# Mutating a nanobody against a Streptomyces ESAT-6-like protein

Target, an ESAT-6-like protein or one domain of it: MSHTFEELVAKQRAADEAHDRVEQLRQNYGPPAQAQWTGTQSETYETAWRAWRDLARDLQAALSEYASDAGKPRTEIEAGVERAARSAPEAGEGGRDEGGGAEEP

Starting nanobody: QVQLVESGGGLVQAGGSLRLSCAASGFTGEIIEMNWFRRAPGKEREFVAAILSIRSSTFYTDSVQGRFTISRDHAKNTVSLQMNSLRPEDTAVYYCAALVLDPDGLQYYWGQGTRVTVSA

Folding the sequences together gives this model.
């Protein structure tokens, strides 16, 4: 069973959330060498980075498989998935939350 | 083993521009972010700019915001600092630094520095 576009969007959103967590930690903690991170801060940041890395790798593998199966350039698929992930999540069988979203069903 | 080599420093007049580069090599771990720091004569080393490996998110110290731009070339594993509208206060030795996730945890590596002098 190959990936669906909806699965790719979900993977993209998970990776984006993990990335946002890494960025927030970095912003809050400041520059590591200057801010003298505590051991707890370093552990927390490392854990967040590893979580993002795993999700990003999973997404990249799924994007490659989907693009191969569809016979399309990966860059084209990736762009569409990224755009859809930035839109409000689709509600089940319809767009209940589409009060101005950009995603095309 | 691990090396960070800065280049592009020099003498420039106030209002001018300069582009620094940092080539990274010998890393076995994941580079999490690349940084530029600077040390002015008689002062402590201070943070200038950072770029994260994910999404290339950038951070700047307030005094350089809008004038300096950090960027990364993934293909060449280099980081650059475009410095515009330079002021005498930007005179410093500029250091490249890398935060790396090695198997043993987070490690920080420093370059040797490149000197930037901004004349009035």
């Amino acid at each position: 069973m190959s990936h669906t576009f909806e699965e790719l969007v979900a993977k993209q959103r998970a990776a984006d959330e993990a990335h946002d967590r890494v960025e927030q930690l970095r912003q809050n903690y400041g520059p590591p060498a200057q801010a003298q991170w505590t051991g707890t801060q370093s552990e927390t940041y490392e854990t967040a980075w590893r979580a993002w890395r795993d999700l990003a790798r999973d997404l990249q593998a799924a994007l490659s498989e989907y693009a191969s199966d569809a016979g399309k350039p990966r860059t084209e698929i990736e762009a569409g998935v990224e755009r859809a992930a930035r839109s409000a999540p689709e509600a089940g069988e319809g767009g209940r939350d589409e009060g101005g979203g950009a995603e095309e069903p | 083993q691990v090396q960070l080599v800065e280049s592009g420093g020099g003498l420039v007049q106030a209002g001018g521009s300069l582009r620094l580069s940092c080539a990274a090599s010998g890393f076995t771990g994941e580079i999490i972010e690349m940084n530029w720091f600077r040390r002015a004569p008689g002062k402590e080393r201070e943070f200038v700019a950072a770029i994260l490996s994910i999404r290339s998110s950038t951070f700047y110290t307030d005094s350089v915001q809008g004038r300096f731009t950090i960027s990364r070339d993934h293909a060449k594993n280099t980081v650059s600092l475009q410095m515009n509208s330079l002021r005498p206060e930007d005179t410093a030795v500029y250091y490249c630094a890398a935060l790396v996730l090695d198997p043993d945890g987070l490690q920080y590596y420093w370059g040797q520095g490149t000197r930037v002098t901004v004349s009035a």

The site is mostly helical. The target offers an acidic patch (Asp16, Asp20, Glu23) beside His19, an aromatic stretch (Tyr45, Trp49, Trp52), a nonpolar corner at Pro31, Pro32 and Ala33, and positive charges including Arg26 and Arg53. Numbering is sequential along each chain and follows no antibody scheme.

Nothing here is measured in a lab: every structure and every effect is computed. Each variant is built on and compared with the reference, the best design so far.

## CDR2 at His19 and Trp52 of the target

Consider I54F: relative to the starting design, predicted affinity rises. Binder Ile54 lies against target His19, Trp49 and Trp52, while Phe54 keeps only His19 and Trp52. The gain may therefore reflect how well a flat ring fits those aromatic neighbours. I54F enters the reference.

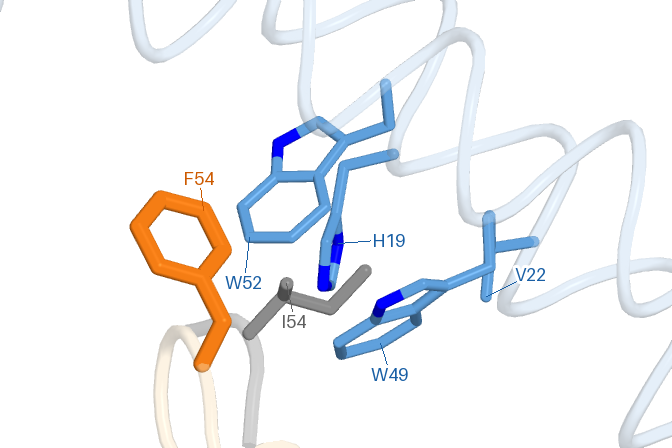
I54F, with the old side chain gray, the new one orange, and target His19, Val22, Trp49 and Trp52 blue. The close-ups each come from a single predicted structure, whose polar contacts are dashed; some don't hold up in repeat predictions, and the text doesn't count them.

## CDR3 and the CDR2 serines

The way I see it, Y108F is a predicted gain for binding. Either ring rests on target Pro32 and Ala33, so the contacts alone do not explain it. Possibly this nonpolar corner suits a ring without a hydroxyl. Y108F is carried forward.

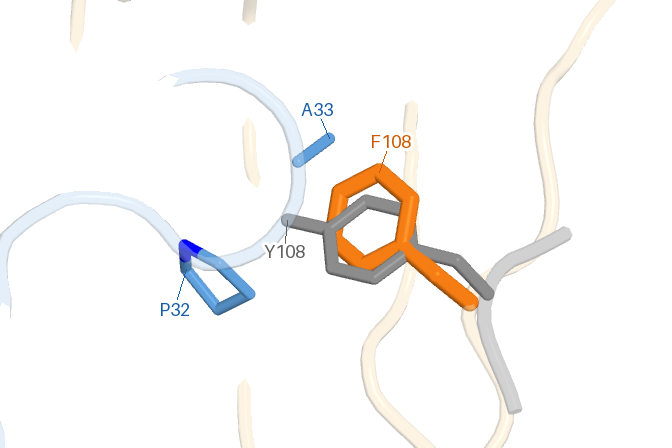
Y108F beside target Pro32 and Ala33.

For L106F, the computed verdict is strongly destabilizing for binding. Binder Leu106 touches target Ser42, Tyr45 and Glu46; Phe106 trades Ser42 for Trp37. Binder Ile32 also leaves target Tyr45, and Phe54 loses a backbone hydrogen bond to target His19, suggesting that the larger ring shifts the whole nanobody. Leu106 stays.

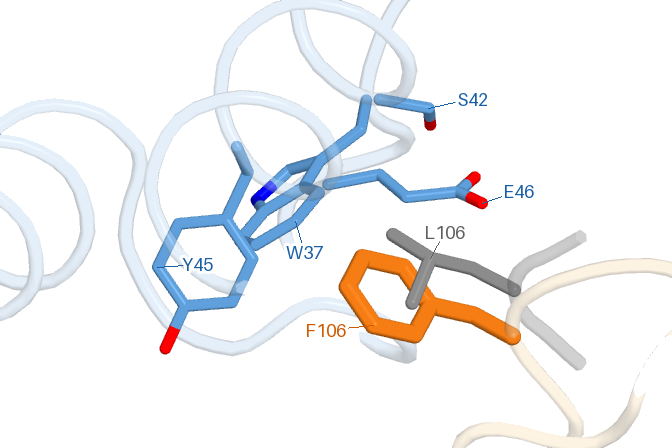
L106F among target Trp37, Ser42, Tyr45 and Glu46.

Computationally, the variant carrying S57Y and L106N binds far less favorably than the reference. Binder Ser57 hydrogen-bonds to target Glu23 and Leu106 meets the helix around target Tyr45, but the variant cannot be placed reliably. Added bulk at 57 or polarity at 106 could be responsible. Neither mutation is kept.

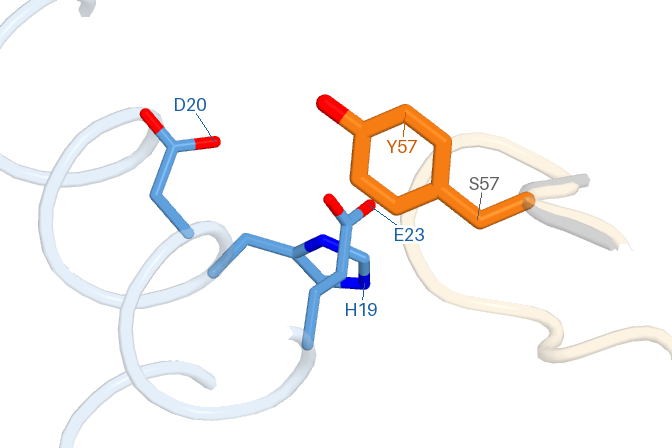
S57Y, overlaid on the earlier design's pose, with target His19, Asp20 and Glu23.

Consider S56G with L101M: modelled affinity goes up. Binder position 56 has no lasting target contact before or after. Met101 retains leucine's contacts with target Glu46 and Arg50 and adds Trp49, a plausible partner for a flexible, sulfur-bearing chain. Binder Phe37 and Leu52 now reach target Gln34 and Glu23, respectively, although binder Glu30 and Phe54 lose hydrogen bonds and Ser57 loses some packing. The credit cannot be divided, and both mutations join the reference.

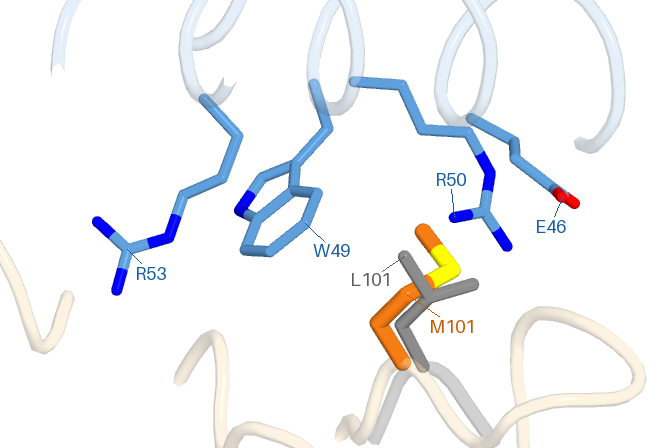
L101M with target Glu46, Trp49, Arg50 and Arg53.

## CDR2 and CDR1 along the acidic and aromatic patches

I read S57G as a predicted loss for binding. Binder Ser57 hydrogen-bonds to target Glu23, whereas glycine makes no persistent contact. The hydroxyl probably matters as a small donor to that carboxylate, and Ser57 remains.

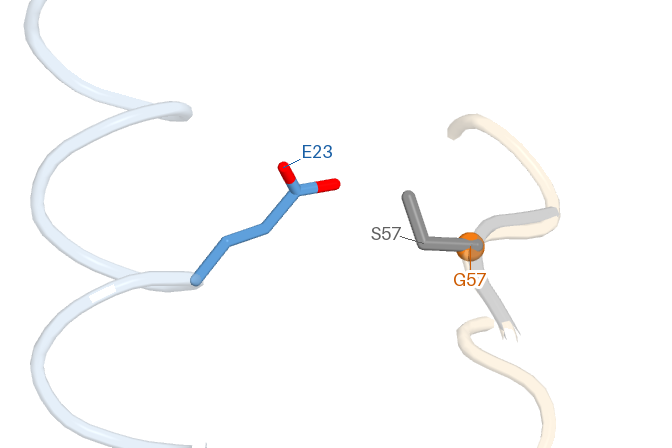
S57G next to target Glu23.

The verdict on F54R is a large predicted destabilization of binding. Binder Phe54 touches target His19 and Trp52, but Arg54 reaches only Trp52, and binder Leu99 parts from target Tyr45. Despite the acids nearby, a flexible cation appears a poor substitute for the ring. The reference stands.

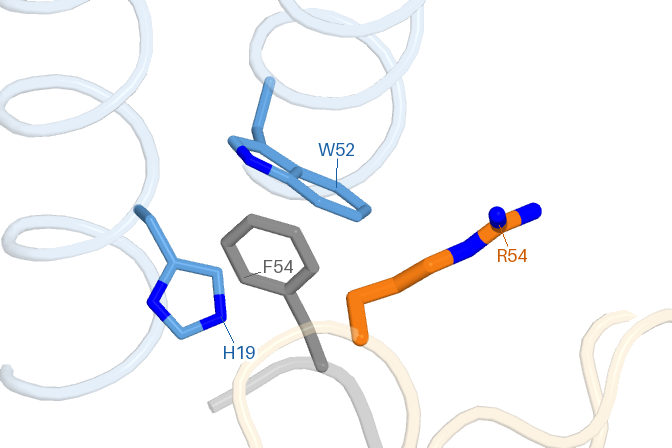
F54R with target His19 and Trp52.

In the computation, E30Q with F54T binds less well than the reference. Binder Gln30 stays against target Trp49 but replaces glutamate's salt bridge to Arg53 with a hydrogen bond. Binder Thr54 still meets target His19 and Trp52, even hydrogen-bonding to His19, while binder Phe37 and Leu52 lose their contacts. The missing charge, the missing ring or both may account for it. The pair is dropped.

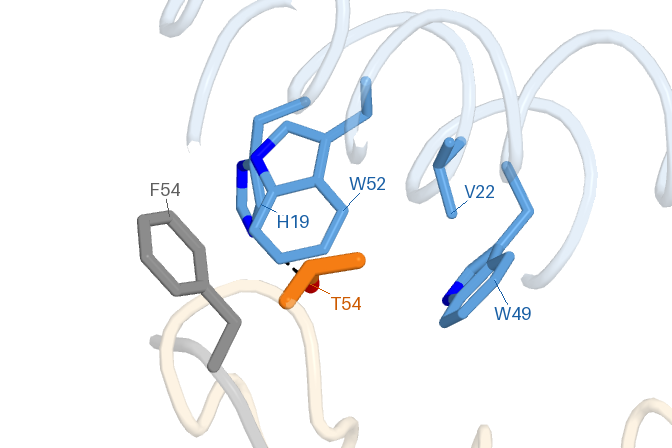
F54T amid target His19, Val22, Trp49 and Trp52.

Consider R55G: predicted affinity falls steeply. Binder Arg55 forms salt bridges with target Asp16, Asp20 and Glu23, hydrogen-bonds to the Asp16 backbone and leans on His19. Glycine merely grazes His19 and Trp52. The acidic patch loses its countercharge, the likely cause, and Arg55 is retained.

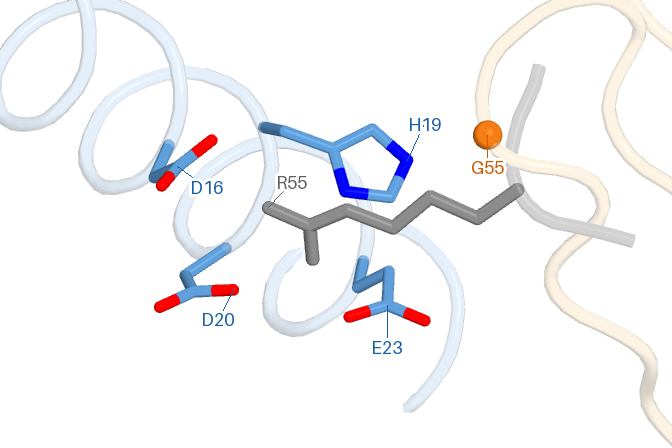
R55G facing target Asp16, His19, Asp20 and Glu23.

As I see it, I32L is a loss for modelled binding. Both isomers sit against target Tyr45 and Trp49, so local contacts offer no explanation. Elsewhere in the binder, Leu106 gains a backbone hydrogen bond, but Arg55 loses its bond to the target Asp16 backbone, and Phe37 and Leu52 lose packing. Side-chain branching may affect how the nanobody seats. Ile32 stays.

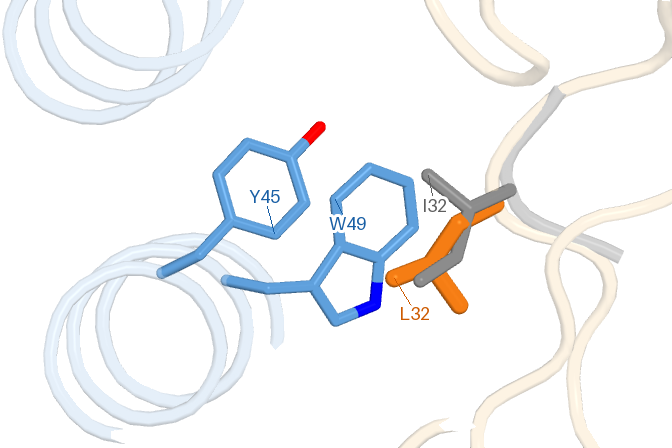
I32L against target Tyr45 and Trp49.

## CDR3 between the target's proline corner and aromatic stretch

For L99I with M101I, the prediction is sharply destabilizing for binding. Binder Leu99 spans target Pro32 and Tyr45, whereas Ile99 only brushes Pro32. Binder Ile101 keeps target Trp49 but gives up Glu46 and Arg50. Framework Phe37 and Phe47 also lose interactions with target Gln34. Branching near the backbone may limit reach, though neither mutation is isolated. Both are discarded.

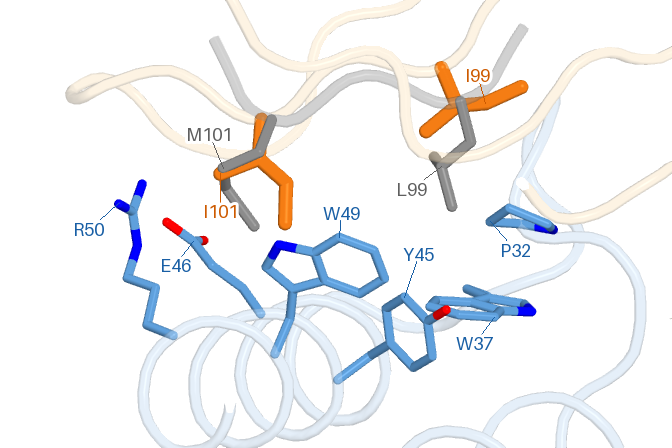
L99I and M101I with target Pro32, Trp37, Tyr45, Glu46, Trp49 and Arg50.

## The target helix from His19 to Arg26

Computationally, the reversion F54I binds unfavorably compared with the reference. Isoleucine keeps target His19 and Trp52 and adds Val22, yet binder Arg55 loses its hydrogen bond to the target Asp16 backbone, and binder Leu99 leaves target Tyr45. This agrees with I54F: aromatic shape seems to matter more than extra neighbours. Phe54 remains.

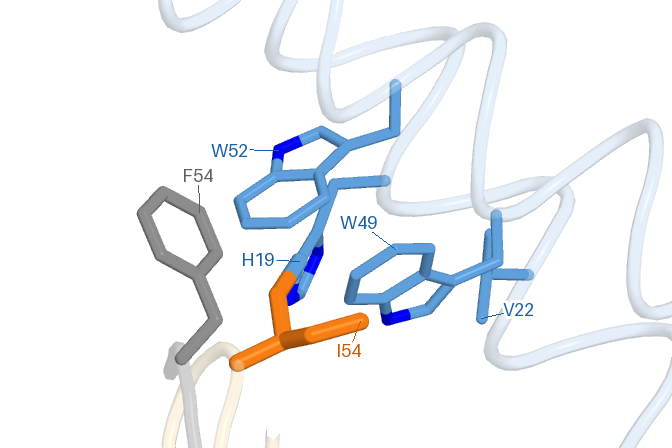
F54I with target His19, Val22, Trp49 and Trp52.

Consider E33V: expected affinity is much lower. Binder Glu33 lies against target Arg26 and Pro32 and forms a salt bridge with the arginine. With valine, no dependable binding arrangement emerges, suggesting that the charge pair helps anchor the nanobody. Glu33 is kept.

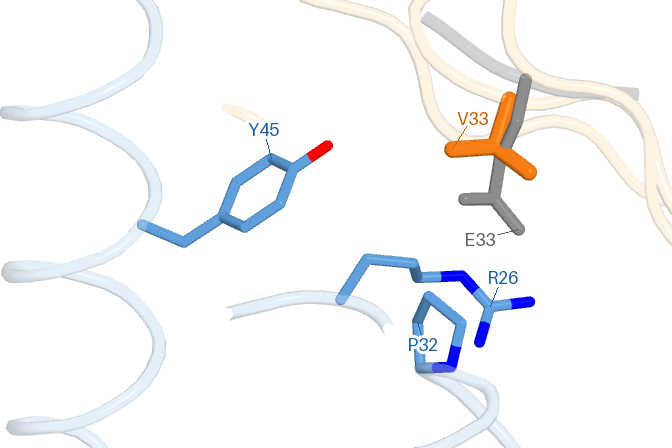
E33V, superimposed on the earlier design's pose, with target Arg26, Pro32 and Tyr45.

To my eye, L52I is a large predicted loss for binding. Binder Leu52 rests on target Glu23, while Ile52 only skims Arg26, and binder Leu99 loses target Tyr45. These modest changes do not fully explain the size of the effect; the shifted branch may disturb CDR2. Leu52 stays.

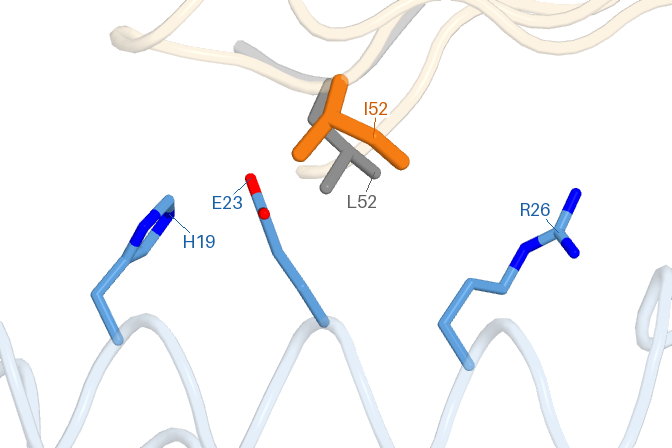
L52I near target His19, Glu23 and Arg26.

R55G with F108Y draws a computed verdict of strongly destabilizing for binding. Binder Gly55 forfeits the salt bridges to the acidic patch and scarcely meets target His19. Binder Tyr108, like phenylalanine, covers target Pro32 and Ala33. R55G alone is already very costly, so it probably dominates here. The reference is unchanged.

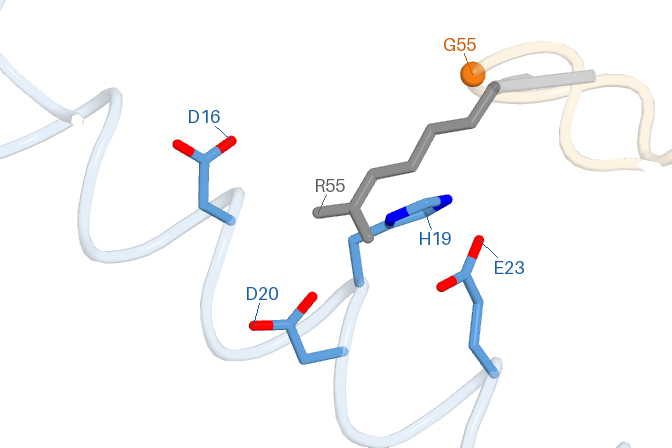
R55G beside target Asp16, His19, Asp20 and Glu23.

As modelled, the E33M variant binds far less favorably than the reference. No trustworthy placement is found, so its contacts are unknown. Methionine offers length but cannot reproduce the salt bridge from binder Glu33 to target Arg26. Together with E33V, this points to a need for the charge. The mutation is set aside.

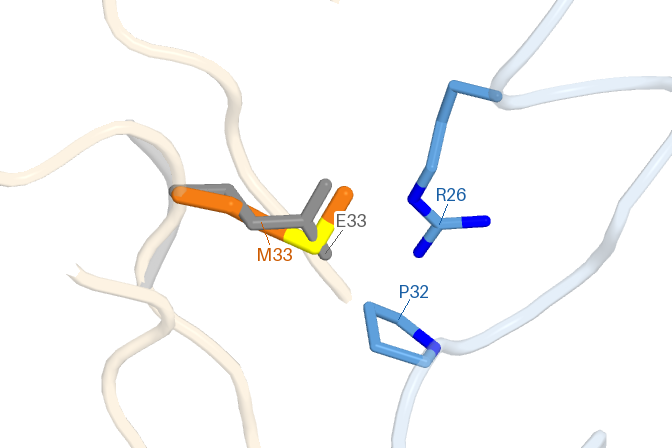
E33M, overlaid on the earlier design's pose, with target Arg26 and Pro32.

## The whole interface

The best design carries I54F, S56G, L101M and Y108F. Its predicted binding is far better than that of the starting nanobody, with moderate confidence in the modelled interface.

Final nanobody: QVQLVESGGGLVQAGGSLRLSCAASGFTGEIIEMNWFRRAPGKEREFVAAILSFRGSTFYTDSVQGRFTISRDHAKNTVSLQMNSLRPEDTAVYYCAALVMDPDGLQFYWGQGTRVTVSA

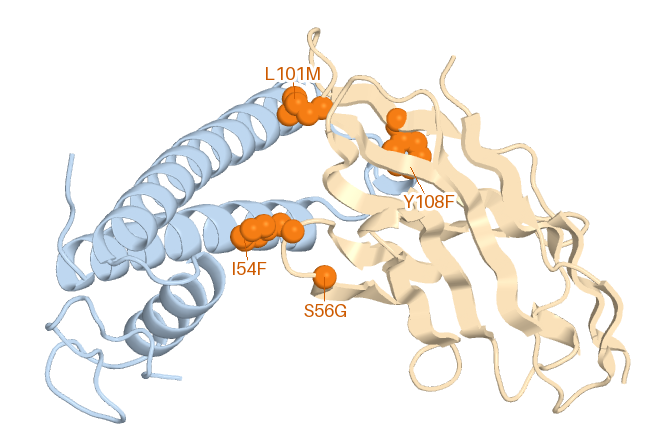
The final complex, with the target pale blue, the binder pale orange, and side chains that differ from the start as orange spheres.

The predictions favor a binder with matched charges: Arg55 for the target's acidic patch and Glu33 for target Arg26, supported by the Ser57 hydroxyl at target Glu23 and, less certainly, Glu30 at target Arg53. They favor phenylalanine at binder position 54, against target His19 and Trp52, and at 108, against target Pro32 and Ala33. Along target Tyr45 and Trp49, the preferred binder side chains are nonpolar and nonaromatic: Ile32, Leu99, Leu106 and Met101, the last introduced only together with Gly56.

The predictions argue against removing the binder's charges at 33 or 55, putting a bulky ring at 106, or treating leucine and isoleucine as interchangeable at 32 and 52.